The binder covered a largely helical surface of its target, a PGG domain-containing protein from Malvoideae. Leucines and other nonpolar side chains lay across this surface, together with a tryptophan and a tyrosine, and polar residues were scattered around them.

The target sequence, which may be a single domain of the protein: MEMMNLKPAFARKVNQQGLSPLHIAVKQGHKEMALRFLEMDNDLVRVKGKNGKTPLHFLSEAGNHDGMLDRILEICPQCIQYVPIENRNALHIAVENNRLDVLQVLIRTLWKTDYYREVVNQIDEDGNTALQLAAFHNQPESLNYY

The starting design, a 72-residue minibinder: MESKIIAFIVVLILRIFMKVKKMIKNGGDEKSKKKLLKEIDALIKLLKKQNPSFKHLLPVIEEFKEKLKKIN

Folding the sequences together gives this model.
Amino acid sequence: MEMMNLKPAFARKVNQQGLSPLHIAVKQGHKEMALRFLEMDNDLVRVKGKNGKTPLHFLSEAGNHDGMLDRILEICPQCIQYVPIENRNALHIAVENNRLDVLQVLIRTLWKTDYYREVVNQIDEDGNTALQLAAFHNQPESLNYY
Amino acid sequence: MESKIIAFIVVLILRIFMKVKKMIKNGGDEKSKKKLLKEIDALIKLLKKQNPSFKHLLPVIEEFKEKLKKIN
């Protein structure tokens, strides 16, 4: 029995707003429904919705809703490498939105990989890494603040 | 004001993360290792002074410290 083929066509379709069933469950905070979808087909974490965003990118913007981000990255650590439009990966999005709960999970995931340099050094369409985005809200001289 | 502190902490965490990964991969002398451990301790102290939202960062920063101690 192949878990990927249980309901692949239905579960991978996006609606008029560019959201798959998993995107909707994540966006609405329906943890139990999201977990059920992931049990049916783990590959749903890779479905691209509006603007090329996977469920990981929505969570990186909104926060780690009750551990859903942890679960997605357990299934697909490589999903941290995906880039939507403007080339802003999950790390860029978390920094842009000041999501420390997300940042913790992303750093733990990157810690276990050899591709952390690719993610940390990824530039967006404005030429910025996630570190450079973070630095724009901070003056270099203030690094000795404490 | 709070967003500037958050940005500063994010920059510090990412810079320390890259330094620790580099030292684990390439090795380092005892002086460099002690210096980086002091940077990590300062980060931990800073995070403990901030509001509760920074608490969830402490476990990952403590892991940097523990992994660094195990090299050599």
């Amino acid at each position: 029995m192949e878990m990927m083929n249980l309901k692949p066509a239905f579960a991978r379709k996006v609606n008029q707003q560019g959201l798959s069933p998993l995107h909707i469950a994540v966006k609405q905070g329906h943890k139990e429904m999201a977990l059920r979808f992931l049990e049916m087909d783990n590959d749903l974490v890779r479905v691209k919705g509006k603007n090329g965003k996977t469920p990981l990118h929505f969570l990186s913007e909104a926060g780690n809703h009750d551990g859903m981000l942890d679960r997605i990255l357990e299934i697909c650590p490589q999903c941290i490498q995906y880039v939507p439009i403007e080339n802003r990966n999950a790390l860029h999005i978390a920094v842009e939105n000041n999501r420390l709960d997300v940042l913790q999970v992303l750093i733990r995931t990157l810690w276990k990989t050899d591709y952390y340099r690719e993610v940390v050094n990824q530039i967006d369409e404005d030429g910025n890494t996630a570190l450079q985005l973070a630095a724009f809200h901070n003056q270099p001289e203030s690094l000795n603040y404490y | 004001m709070e967003s500037k502190i958050i940005a500063f902490i994010v920059v510090l965490i990412l810079r320390i993360f890259m330094k620790v990964k580099k030292m684990i991969k390439n090795g380092g002398d005892e002086k460099s290792k002690k210096k980086l451990l002091k940077e990590i301790d300062a980060l931990i102290k800073l995070l403990k002074k901030q509001n509760p939202s920074f608490k969830h960062l402490l476990p990952v920063i403590e892991e940097f410290k523990e992994k660094l101690k195990k090299i050599n």

All structures and binding outcomes here were computed, and none was measured.

In the starting model, the binder's first helix stretched from the target's H137 and N138, past L131, to W111 and Y116. Its third helix lay against the target's L100, Q104, R108 and W111. Each round made replacements in the template, meaning the best design up to that point, and compared the variant with it.

## Round 1: A7L and E63Y

The binder bearing A7L and E63Y was predicted to underperform the template by a wide margin. The binder's A7 had rested against the target's H137 and N138, while its E63 had packed against and hydrogen-bonded to the target's W111. The variant could not be placed reliably. Leucine may have been too bulky for the alanine's space, but the effects of the two replacements could not be separated.

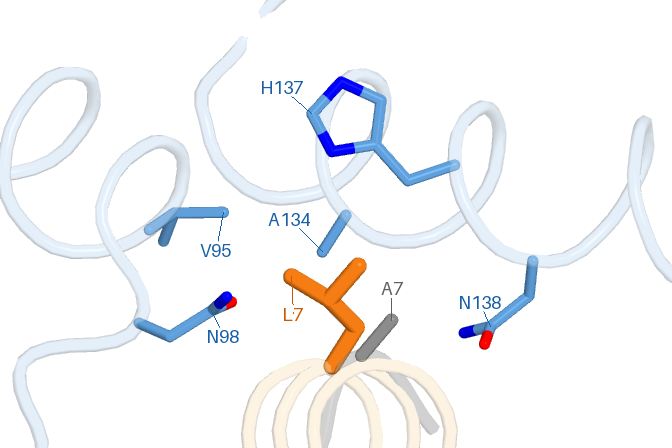
A7L near the target's A134, H137 and N138, with the old side chain in gray, the new one in orange and target residues in blue. Throughout, dashed lines are the polar contacts of just the one model drawn; some don't hold up in repeat predictions, and the text doesn't count them.

## Round 2: F8L, L14N and L46H

Between the template and the variant with F8L, L14N and L46H, the template was by far the better predicted binder. The binder's F8 had touched the target's N138 and L143, and its L14 had touched L131. L46, in the binder's second helix, had no consistent target contact. No dependable complex emerged. Setting a polar asparagine against the target's leucine was one plausible cost, and histidine might also have disturbed the binder's fold.

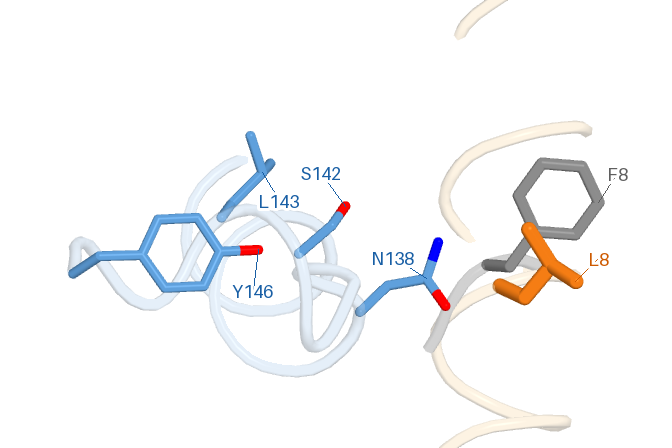
F8L beside the target's N138, S142, L143 and Y146.

## Round 3: I6L

With I6L, predicted binding went down. The binder's I6 had packed against the target's L100, and the variant's position on the target was uncertain. Leucine and isoleucine are equally large and both nonpolar, but isoleucine branches closer to the backbone. The loss therefore suggested that shape mattered here.

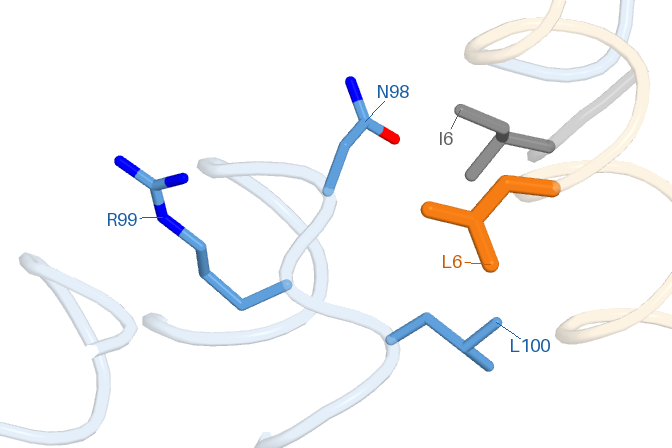
I6L beside the target's N98, R99 and L100.

## Round 4: F17E

The F17E change seemed to hurt predicted binding badly. On the binder's first helix, F17 had nestled among the target's L110, W111 and Y116. The glutamate variant had no trustworthy bound arrangement. Burying a carboxylate means stripping away its water, and this nonpolar, aromatic patch probably offered little in return.

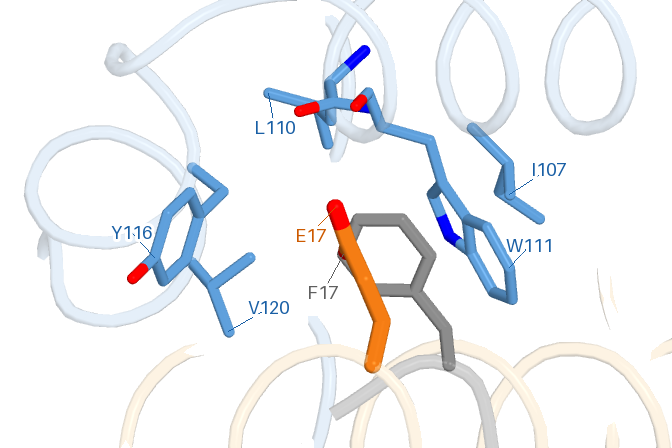
F17E among the target's I107, L110, W111, Y116 and V120.

## Round 5: V20Y

The binder bearing V20Y fell far short of the template in the predictions. Its original valine had sat against the target's W111, and with tyrosine the model settled on no convincing complex. Aromatic rings can pair well, but this one may have lacked room between the binder's helix and the tryptophan.

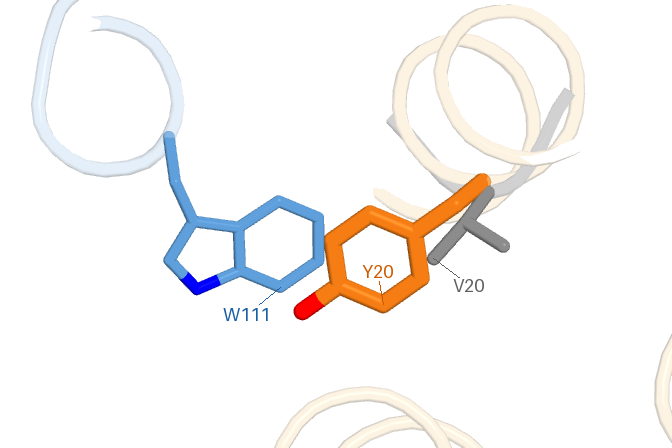
V20Y near the target's W111, with the variant laid onto the earlier design's pose.

## Round 6: R15M and L46F

Of the template and the variant carrying R15M and L46F, the template was expected to bind much better. The binder's R15 had leaned on the target's L131, whereas its L46 had no regular partner on the target. The variant's placement was unreliable. Methionine could in principle also pack against leucine, so the earlier contacts did not explain the loss.

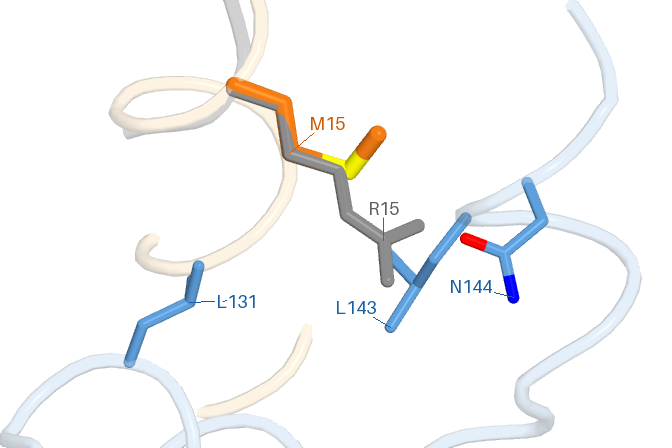
R15M near the target's L131, L143 and N144.

## Round 7: I6F, F8L and F64E

With I6F, F8L and F64E together, predicted binding dropped steeply. The binder's I6 had met the target's L100, its F8 had met N138 and L143, and its F64 had met W111. No credible complex was found. Both the extra bulk at position 6 and the exchange of a ring for a charge beside the tryptophan were possible causes.

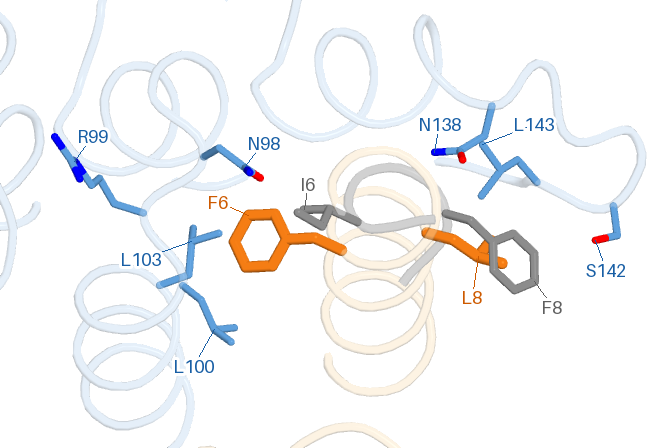
I6F and F8L with the target's N98, L100, L103, N138 and L143.

## Round 8: H56L

The H56L change seemed to help predicted binding. On the binder's third helix, H56 had only grazed the target's Q104, whereas leucine packed against D101. Elsewhere, the binder's A7 gained contact with the target's A134, and its M18 lost contact with V120. Leucine cannot pair with aspartate's charge, so any benefit probably came from a closer fit or from its stronger tendency to form a helix. This variant became the template.

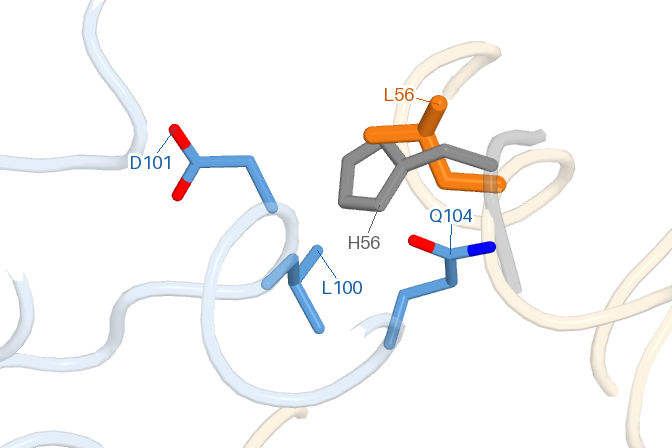
H56L beside the target's L100, D101 and Q104.

## Round 9: F8T

The binder bearing F8T was predicted to perform about like the template. Its F8 had only brushed the target's N138 in that template, and the threonine formed a hydrogen bond to it. Meanwhile, the binder's L57 lost its packing against the target's L100. A new hydrogen bond can bring little net gain, since it displaces bonds to water. F8 was retained.

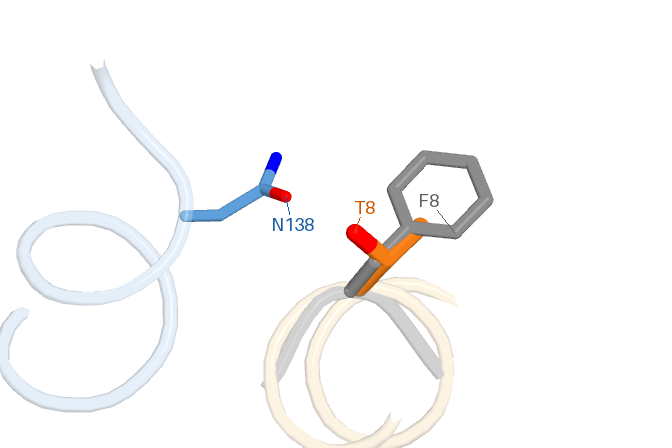
F8T beside the target's N138.

## Round 10: L14W

Neither the template nor the L14W variant stood out as the better predicted binder. The binder's leucine had touched the target's L131, and tryptophan reached Y116 and V120 as well. The binder's M18 and V60 also gained contacts, but its V11 lost the target's A134, and its E63 lost the hydrogen bond to W111. The site apparently accepted a large ring, with gains and losses roughly balancing. The template kept L14.

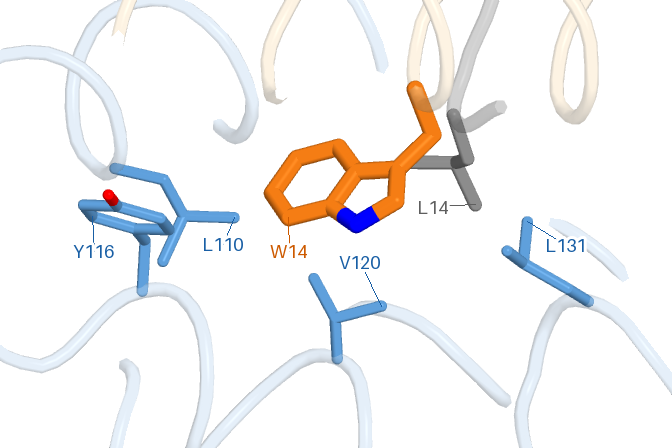
L14W among the target's L110, Y116, V120 and L131.

## Round 11: I24P, L56Q and K67L

For I24P, L56Q and K67L combined, computed binding went sharply down. The binder's I24 and K67 had both packed against the target's W111, and its L56 against D101. The variant could not be positioned with any certainty. Proline lacks the backbone hydrogen needed within a helix and may have distorted the first one, while glutamine removed the leucine adopted in round 8. The round could not apportion the loss.

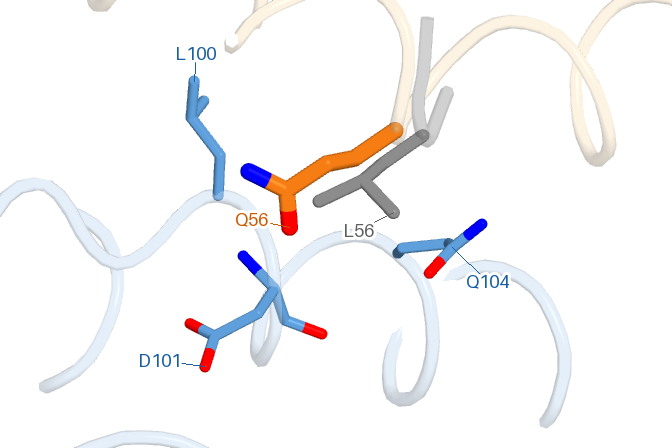
L56Q beside the target's L100, D101 and Q104.

## Round 12: E63F

The E63F change seemed to make little difference to predicted binding. Phenylalanine preserved the packing against the target's W111 but gave up glutamate's hydrogen bond. Nearby, the binder's F64 replaced its I13 in contact with the target's I107, and its V60 shifted from R108 to Q104. The hydrogen bond thus appeared dispensable when a ring took its place. E63 stayed in the template.

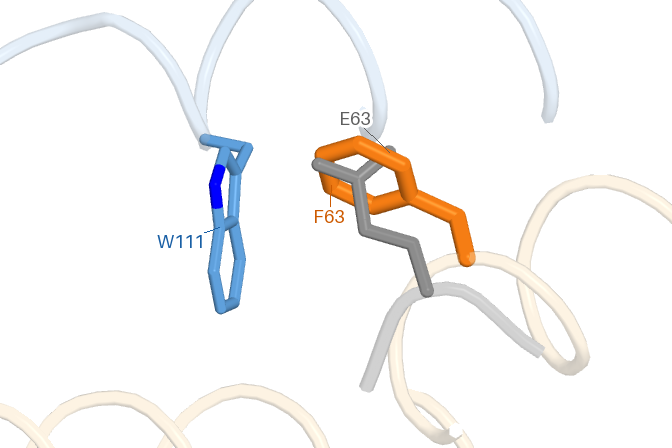
E63F beside the target's W111.

## Round 13: F54W, E63D and F64R

The binder bearing F54W, E63D and F64R was predicted to do far worse than the template. All three positions lay on its third helix, with F54 against the target's L100 and the other two against W111. No reliable bound structure resulted. As in round 7, a charge at position 64 accompanied a large loss, hinting at a preference for a nonpolar residue, though neither round tested it alone.

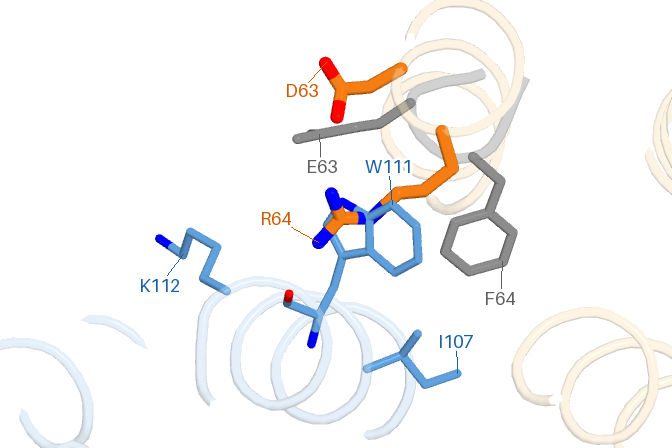
F64R and E63D near the target's I107, W111 and K112, with the variant laid onto the earlier design's pose.

## Round 14: V11G, L12K and F54Y

Of the template and the variant with V11G, L12K and F54Y, the better predicted binder was the variant. The binder's V11 had packed against the target's L131, A134 and A135, whereas glycine only skimmed L131 and A134. Position 12 had no lasting target contact before or after, and Y54 met the target's L100 just as F54 had. These contacts did not account for the gain. All three replacements passed into the new template.

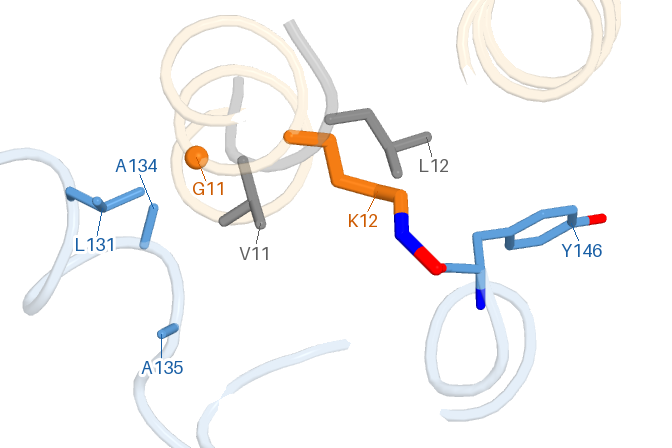
V11G and L12K near the target's L131, A134, A135 and Y146.

## Round 15: I5W and K67L

With I5W and K67L, predicted binding declined. Neither residue at binder position 5 engaged the target consistently. L67 packed against the target's W111 as lysine had, but the binder's E63 lost its packing there. That slip may have contributed, although an effect of W5 could not be excluded. The template was unchanged.

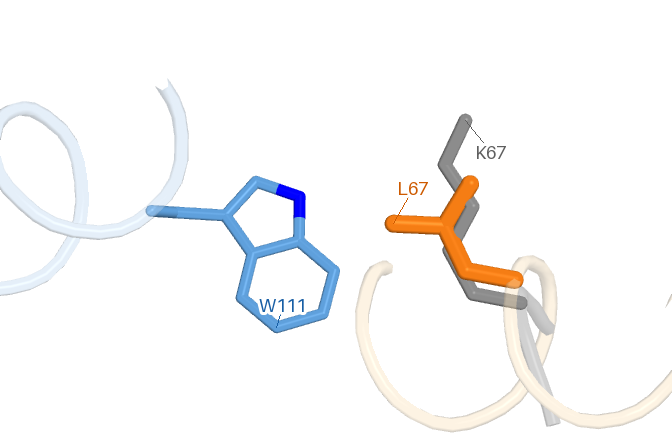
K67L beside the target's W111.

## Round 16: I6W, V10Y and K12I

The I6W, V10Y and K12I changes together seemed to hurt predicted binding. At binder position 6, tryptophan kept contact with the target's N98 but traded L100 for V95. The binder's Y10 kept valine's contact with L103, reached V95 and hydrogen-bonded to the backbone of L91. Position 12 still had no stable target contact.

Despite further gains along the first helix, the binder's E63 lost both its packing and its hydrogen bond with the target's W111. The larger rings may have shifted the binder at the expense of the far end of the interface. The variant was set aside.

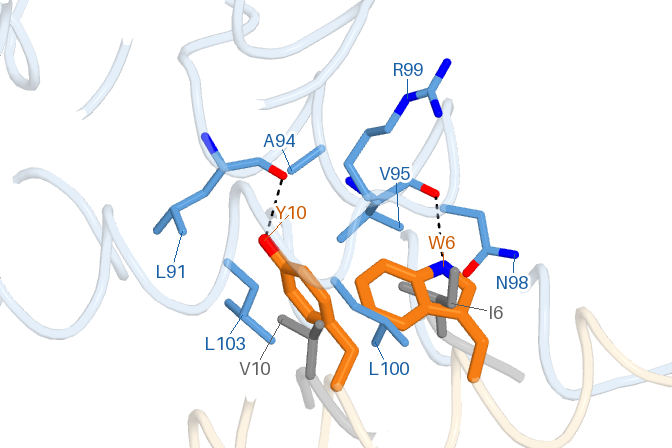
V10Y and I6W among the target's L91, V95, N98, L100 and L103.

## Round 17: I6V and F17M

The binder bearing I6V and F17M was predicted to outperform the template. Its V6 kept the contacts with the target's N98 and L100, and its M17 kept L110, W111 and Y116 while giving up I107. The binder's K21 gained hydrogen bonds to the backbone of the target's L110 and T113, and its K4 reached H137. Its I24 lost W111, and its L57 lost L100.

Slimmer nonpolar side chains may have let the first helix settle more favorably, though neither replacement could be credited alone. Both were kept.

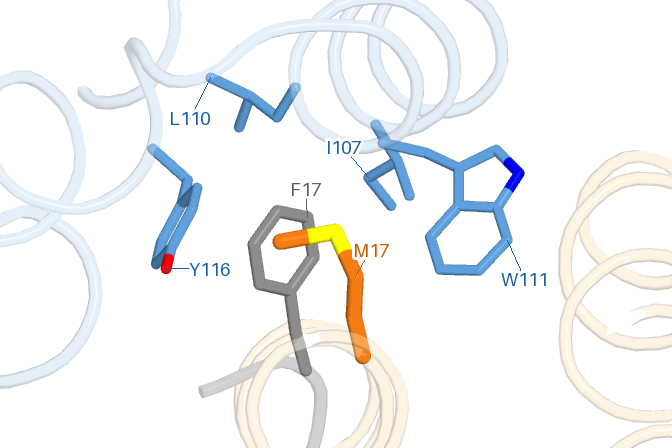
F17M among the target's I107, L110, W111 and Y116.

## What the predictions favored

The best design overall combined I6V, V11G, L12K, F17M, F54Y and H56L. It was predicted to bind far better than the starting design, and its interface was modelled with confidence.

Its sequence: MESKIVAFIVGKILRIMMKVKKMIKNGGDEKSKKKLLKEIDALIKLLKKQNPSYKLLLPVIEEFKEKLKKIN

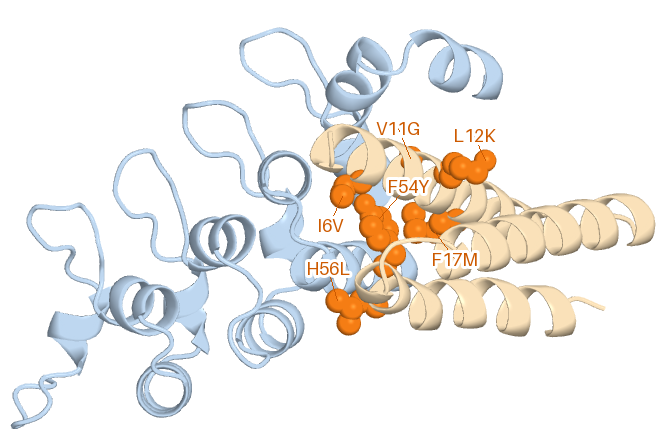
The whole final complex, with the target in pale blue, the binder in pale orange and side chains that differ from the start as orange spheres.

The target's W111 was the hub of this interface, surrounded by the binder's M17, V20, K21, V60, F64 and K67. The predictions favored nonpolar packing here, including the carbon chains of the lysines, with polar groups supplying hydrogen bonds. The binder's K21 bonded to the backbone of the target's L110, W111 and T113. Its E63 bonded to W111 and formed a salt bridge with R108, although phenylalanine had served about as well.

Around the target's L100, the predictions favored a compact residue branched near the backbone at binder position 6, and leucine at 56. Both contacted L100, as did the binder's aromatic Y54. The binder's nonpolar V10 and L14 covered the target's L131. Positions 8 and 14 allowed some freedom, accepting threonine and tryptophan respectively without a predicted gain.

The clearest replacements to avoid, each unfavorable alone in the predictions, were glutamate at binder position 17, tyrosine at 20 and leucine at 6. Combined replacements also cautioned, less firmly, against a charge at 64, proline at 24 and large rings at 6 and 10. Overall, the predictions favored closely fitting, mostly nonpolar side chains that preserved the packing around the target's W111.